Substitutions in a minibinder against a CHY-type domain-containing protein

Target sequence: MKNIHDTPVFGSLVDDKTRCSHYHGPSDIIAILFPCCQRFYPCYKCHEEHSDHPLLKWKKQAFDSKAILCGECGSTLTIHEYVSHSACPTCHASFNPGCKLHYPVYFEWPIETVEE

Starting binder, 78 residues: SNKEMARMINKAIREIKKELPKEKKVRREIVKLVKNLSYTGKFLIRKVREKIKGLSDKKKKRVIKRVKDFQKEFDKYK

This is the structural model for those sequences.
């Protein structure tokens, strides 16, 4: 556990800005609150390593929850705010654009089936 | 994007169907686990092992390999 801007963050952290052993590029600057345990982790792999339970996804009706921590400035975002922006609304640090692929892991999110 | 996720899931489904041509009930259950993304990592493997418990060791190994291949592709993207 490490306090990042006075917020406890769990997982395999490698800096003071929510980067972890799994994802630690310049834009890997967020942690996610997990509703199953009410803890911030940088990613689903950190949650898996530090728990004995599968993660629980956020339901759409709870997307107004402040479930995203920006590691650069310490502000928290609602899920709505996070998925609607490419950068932190407070400090303007860029989010990793690849994180959109993993929205269905953390949140109730539609997956389009595309036939080739 | 959602298109890339769909491609990975559809590829995994096709490969799993190849390994379970006659085992329709087990196949359907594993496809559901992959499509829903309700489990990842070791928890997905654990759940799949529960569903394939009645299969031969050879079929178990092949199914587990296909699920692990899916996870490996999934983990390439941040």

The binder began across several target patches. Its first helix lay against target L101 and P110–E112, and its N36 and L37 made backbone hydrogen bonds to target K57. Binder K42 and F43, in the third helix, met target E48 and the D52–P54 loop, while the binder's C-terminal end reached target Y23, D28, Y44, K45 and H102.

All structures and binding changes here came from computation, and none was checked by experiment. Each trial was compared with the parent, meaning the best design up to that point.

1. F43K gave a binder predicted to be looser than the parent. Binder F43 had packed against target E48, D52, H53 and P54, and with lysine no reliable pose emerged. Although a positive charge might seem suited to the nearby acids, a thin, flexible chain probably could not replace the ring's broad surface.

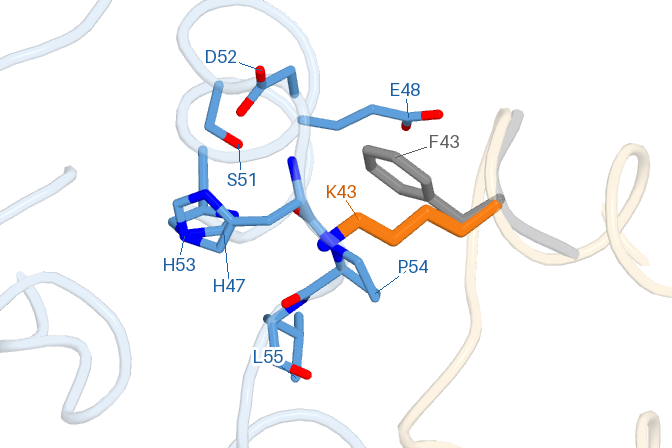
F43K laid onto the parent's pose near target E48, D52, H53 and P54, with the old side chain in gray, the new one in orange and target residues in blue. Dashes in these pictures mark polar contacts in a single prediction; the description keeps to bonds found in a majority of the models.

2. Taken alone, K78A was predicted to bind about as tightly as the parent. Binder K78 had touched target Y23, formed a salt bridge with D28 and made a backbone hydrogen bond to H102. Alanine kept only the Y23 contact, suggesting that the polar links added little, as is common at an exposed chain end.

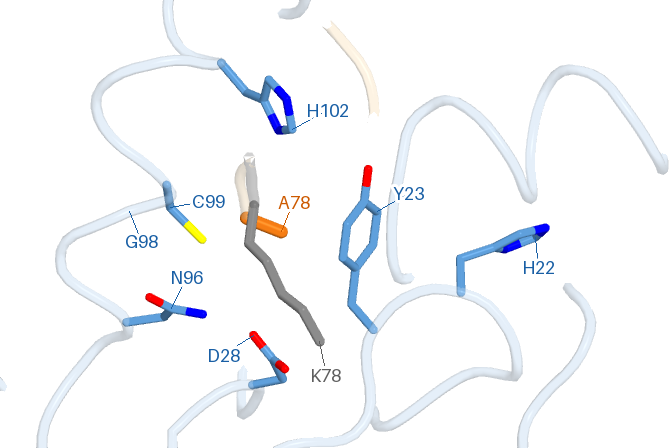
K78A near target Y23, D28 and H102.

3. The K42P/F43M variant was expected to bind less strongly. No dependable pose remained in which to trace the former contacts with target E48 and D52–P54. Proline could have disturbed the binder's third helix, and methionine lacked the flat ring, but their effects could not be separated.

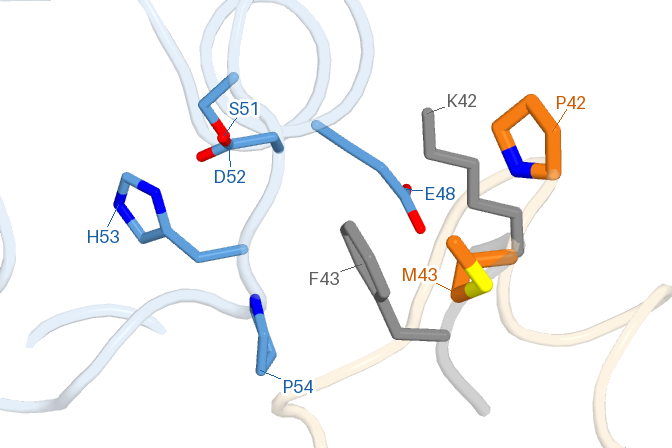
K42P and F43M near target E48, D52, H53 and P54.

4. Y77Q, built from the parent, was modelled as neither stronger nor weaker. Like tyrosine, glutamine packed against target L101 and made a backbone hydrogen bond to H102. It added another to Y23, and binder I13 picked up target E115, without evident benefit.

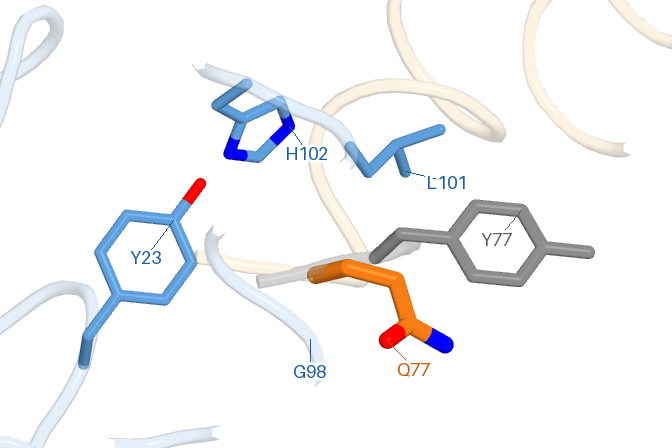
Y77Q near target Y23, L101 and H102.

5. For Y77G, predicted binding was on par with the parent. Glycine gave up the packing and hydrogen bond, only grazing target Y23, L101 and H102. Together with trial 4, this suggested that the tyrosine contributed little overall.

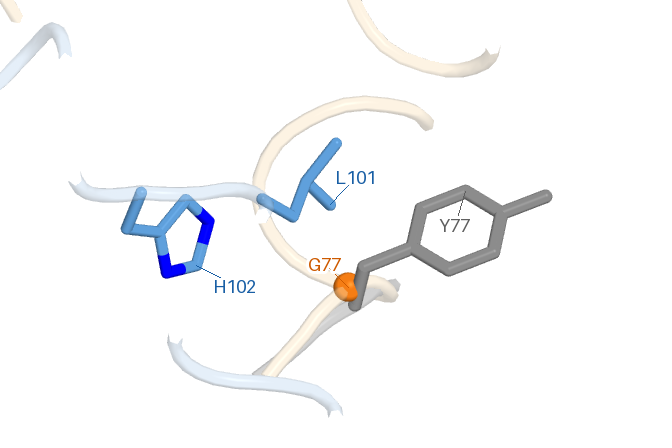
Y77G near target L101 and H102.

6. S1E with I9P may well have bound less tightly, according to the prediction. Binder S1 and I9 had only brushed target L101 and I111, respectively, yet the variant had no reliable pose. Such slight contacts did not explain the loss. Proline breaking the first helix was a plausible cause, though it was not tested alone.

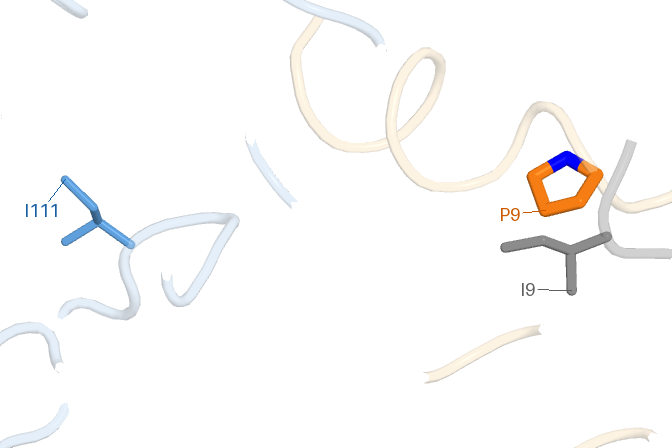
I9P near target I111.

7. The N2V/F43I variant was predicted to bind less strongly, and it could not be placed reliably on the target. Valine lacked the amide with which binder N2 had hydrogen-bonded to the backbone of target P110. Isoleucine offered a branched shape where a ring had covered target H53 and P54. Either change could have mattered.

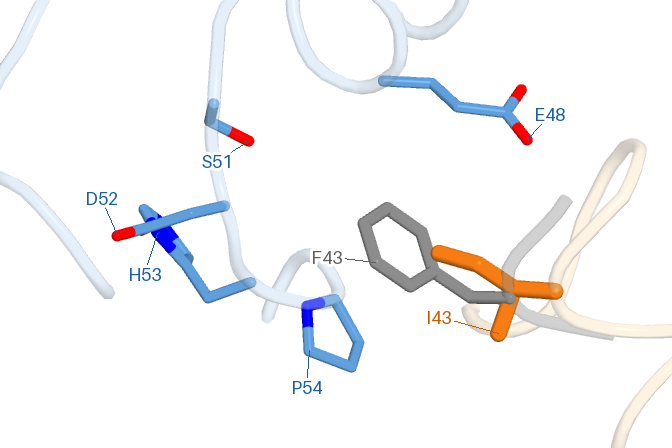
F43I near target E48, D52, H53 and P54.

8. I9V with F43Y was neither stronger nor weaker than the parent in the model. Binder position 9 traded a glancing contact with target I111 for one with T113. Y43 kept the packing on target H53 and P54 and hydrogen-bonded to the H53 backbone. Packing on E48 and D52 disappeared, as did binder Y39's contact with P54, perhaps offsetting the new bond.

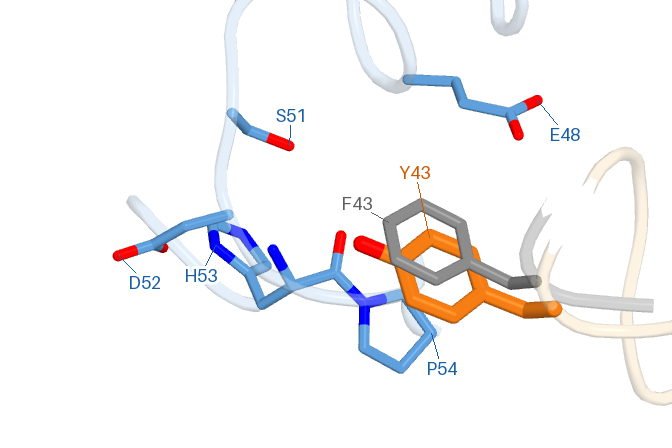
F43Y near target E48, D52, H53 and P54.

9. K3Q with N10R left predicted binding level with the parent. Binder K3 had had no stable contact, whereas Q3 packed against and hydrogen-bonded to target E112. R10 rested on target V114, which asparagine had only skimmed. The target's tail may have been too mobile or exposed to reward these additions.

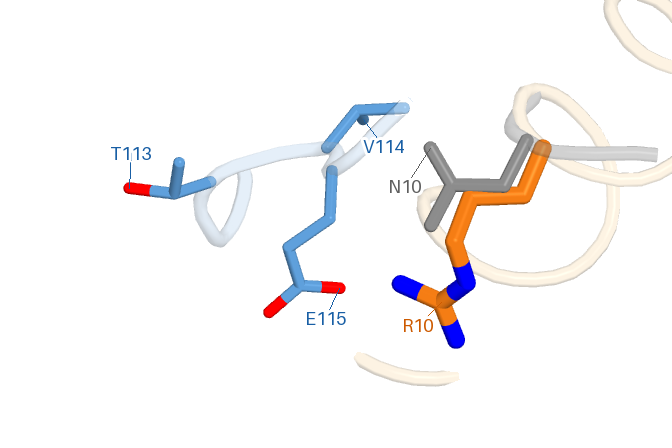
N10R near target T113, V114 and E115.

10. By prediction, the S1T/F43Y variant may well have bound as tightly as the parent. T1 lost serine's faint contact with target L101. Y43 again packed on target H53 and P54 and bonded to the H53 backbone, while binder Y39 again left P54. Tyrosine thus appeared to be an even exchange for phenylalanine.

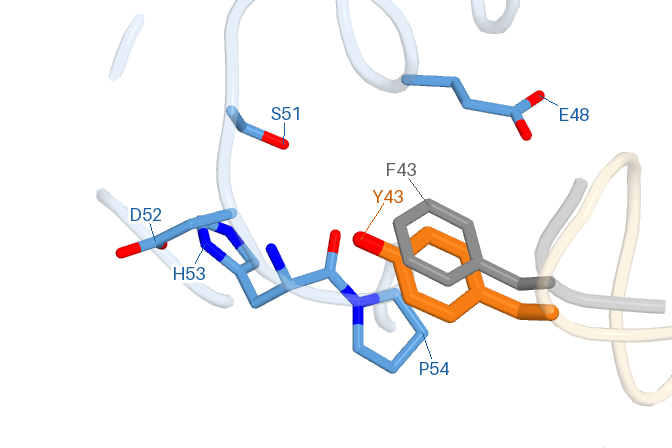
F43Y near target D52, H53 and P54.

11. The N2D/I9L variant was expected to bind about as strongly as the parent. D2 lost the hydrogen bond to target P110 and lay against E112, while L9 packed on target V114. Binder L37, T40 and Y77 gained contacts with target P104, V105 and G98, respectively. The P110 bond therefore seemed replaceable, at least alongside these gains.

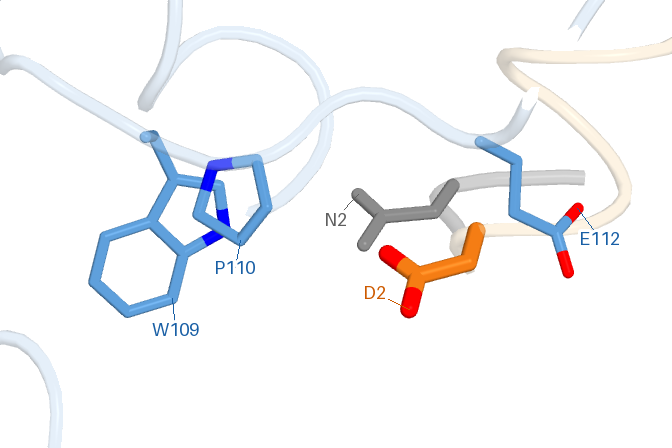
N2D near target W109, P110 and E112.

12. S1K with K42A came out neither stronger nor weaker in predicted binding. K1 grazed target E112 in place of L101. A42 retained its backbone hydrogen bond to target E48 but lost lysine's side-chain bond and packing there. Binder N10 and L37 gained target T113 and P104, respectively. The long side chain at 42 appeared dispensable.

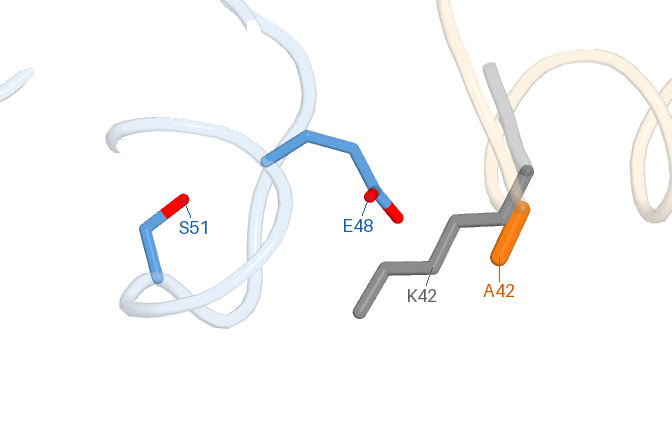
K42A near target E48 and S51.

13. For K42A with F43L, the prediction was looser binding than the parent. The variant found no dependable pose against target E48 and D52–P54. Since K42A had been tolerated in trial 12, leucine was the likelier cause, suggesting that position 43 needed an aromatic shape as well as hydrophobicity.

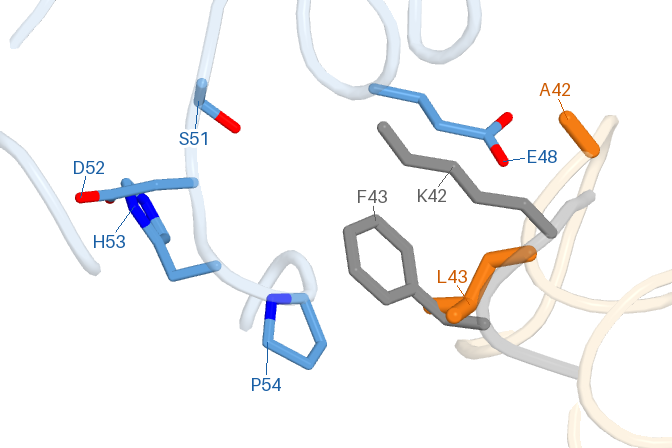
K42A and F43L near target E48, D52, H53 and P54.

14. Taken together, F74M and K78V were predicted to bind more tightly, and the variant became the parent. M74 kept the packing on target Y44 and the backbone hydrogen bond to H102, but lost the ring's packing on H102 and V105. V78 gave up lysine's salt bridge and hydrogen bond, lying lightly near target Y23, D28, N96, G98 and C99. Binder L37 gained target P104. Smaller side chains may have let this end settle better, but the contacts did not clearly explain the gain, and neither substitution was isolated.

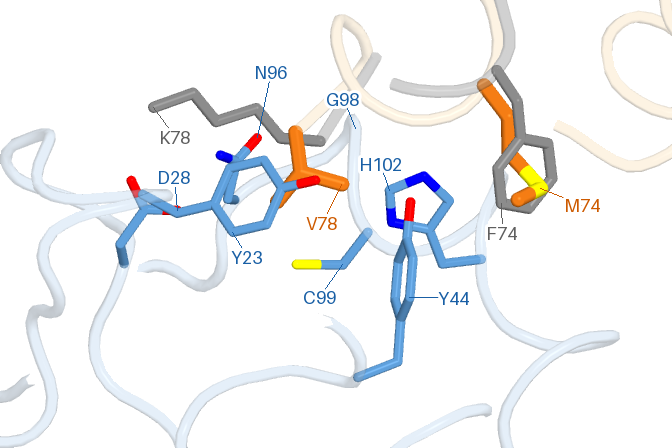
F74M and K78V near target Y23, D28, Y44, C99 and H102.

15. The F43W variant was predicted to bind more strongly and was carried forward. Tryptophan packed on target D52, H53 and P54, although it lost the E48 contact and binder K42 lost its hydrogen bond to the E48 backbone. The larger ring system probably covered the loop better, consistent with only aromatic residues having preserved the pose at this position.

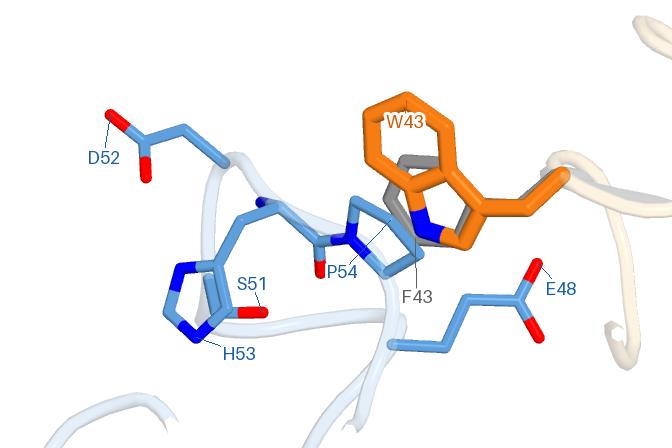
F43W near target E48, D52, H53 and P54.

16. Q71N with Y77P was modelled as a far stronger binder and became the parent. Neither residue at 71 made a lasting target contact. Binder Y77 had by then shifted to pack on target Y23, D28 and N96, with a hydrogen bond to D28. Proline only brushed Y23, but neighbouring binder V78 now packed on target Y23 and C99. Proline's restricted backbone may have held the valine in place, though a contribution from Q71N could not be excluded.

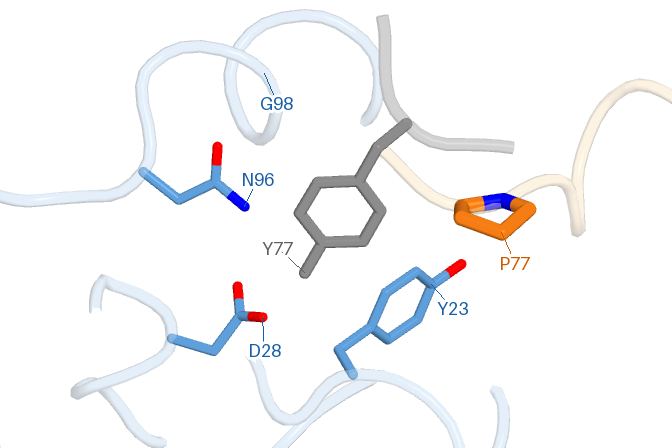
Y77P near target Y23, D28, N96 and G98.

17. M8I with S38G gave predicted binding on par with the parent, and neither was kept. I8 only grazed target L101, where methionine had packed. G38 came lightly against target L55 and K57, where serine had had no stable contact, and binder L37 lost target I111. These packing contacts seemed to tolerate some loosening.

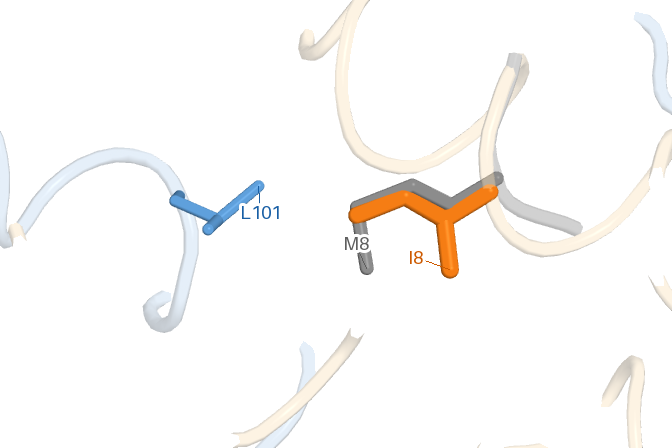
M8I near target L101.

18. In the model, I9V with L37P may well have bound less tightly, so the parent was retained. V9 moved from target I111 to T113. P37 kept target P104 and gained V105, but lost I111, and the backbone hydrogen bonds from both binder 36 and 37 to target K57 disappeared. New contacts from binder N10 to target T113 and binder V31 to target E116 did not compensate. Since I9V had been tolerated in trial 8, on an earlier parent, proline distorting the loop was the likelier cause.

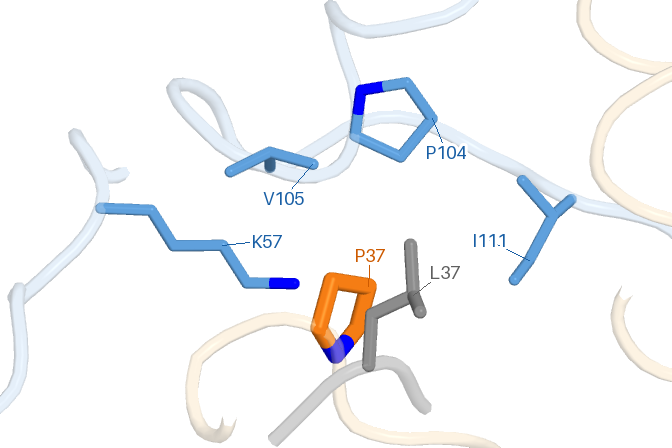
L37P near target K57, P104, V105 and I111.

The best design came from trial 16. It carried F43W, Q71N, F74M, Y77P and K78V, and was predicted to bind far more strongly than the start, with a confidently modelled interface.

Final sequence: SNKEMARMINKAIREIKKELPKEKKVRREIVKLVKNLSYTGKWLIRKVREKIKGLSDKKKKRVIKRVKDFNKEMDKPV

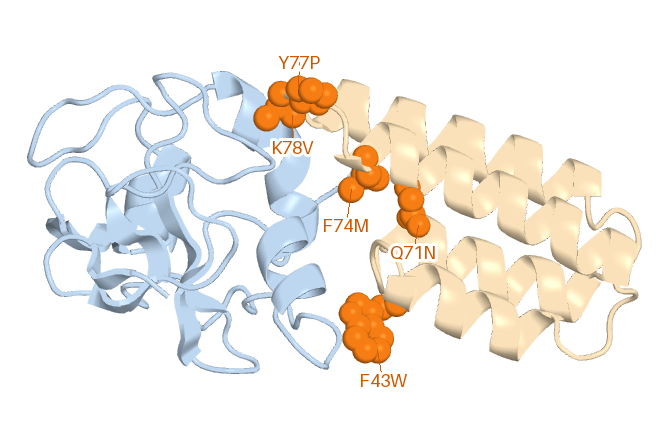
The final complex, with the target in pale blue, the binder in pale orange and the side chains that differ from the start as orange spheres.

The predictions favored a large aromatic residue at binder position 43, against target D52–P54. Tryptophan did best and, in the final model, also hydrogen-bonded to the H53 backbone. Lysine there was unfavorable, as were all the paired variants carrying methionine, isoleucine or leucine.

At the C-terminal end, the predictions favored the combination of M74, P77 and V78, reached alongside N71. Binder M74 made backbone hydrogen bonds to target Y44 and H102, next to binder D75's contacts with Y44 and K45. The small, hydrophobic V78 packed among target Y23, G98, C99 and L101, with no need for the original salt bridge to D28.

The favored design also kept binder N36 and L37 bonded through their backbones to target K57, and hydrophobic side chains at binder 5, 8, 9 and 37 against the patch formed by target L101, P104 and I111. Extra contacts with the target's E112–E116 tail brought no clear predicted gain. Proline suited the terminal loop, but the predictions disfavored every variant that placed it at 9, 37 or 42.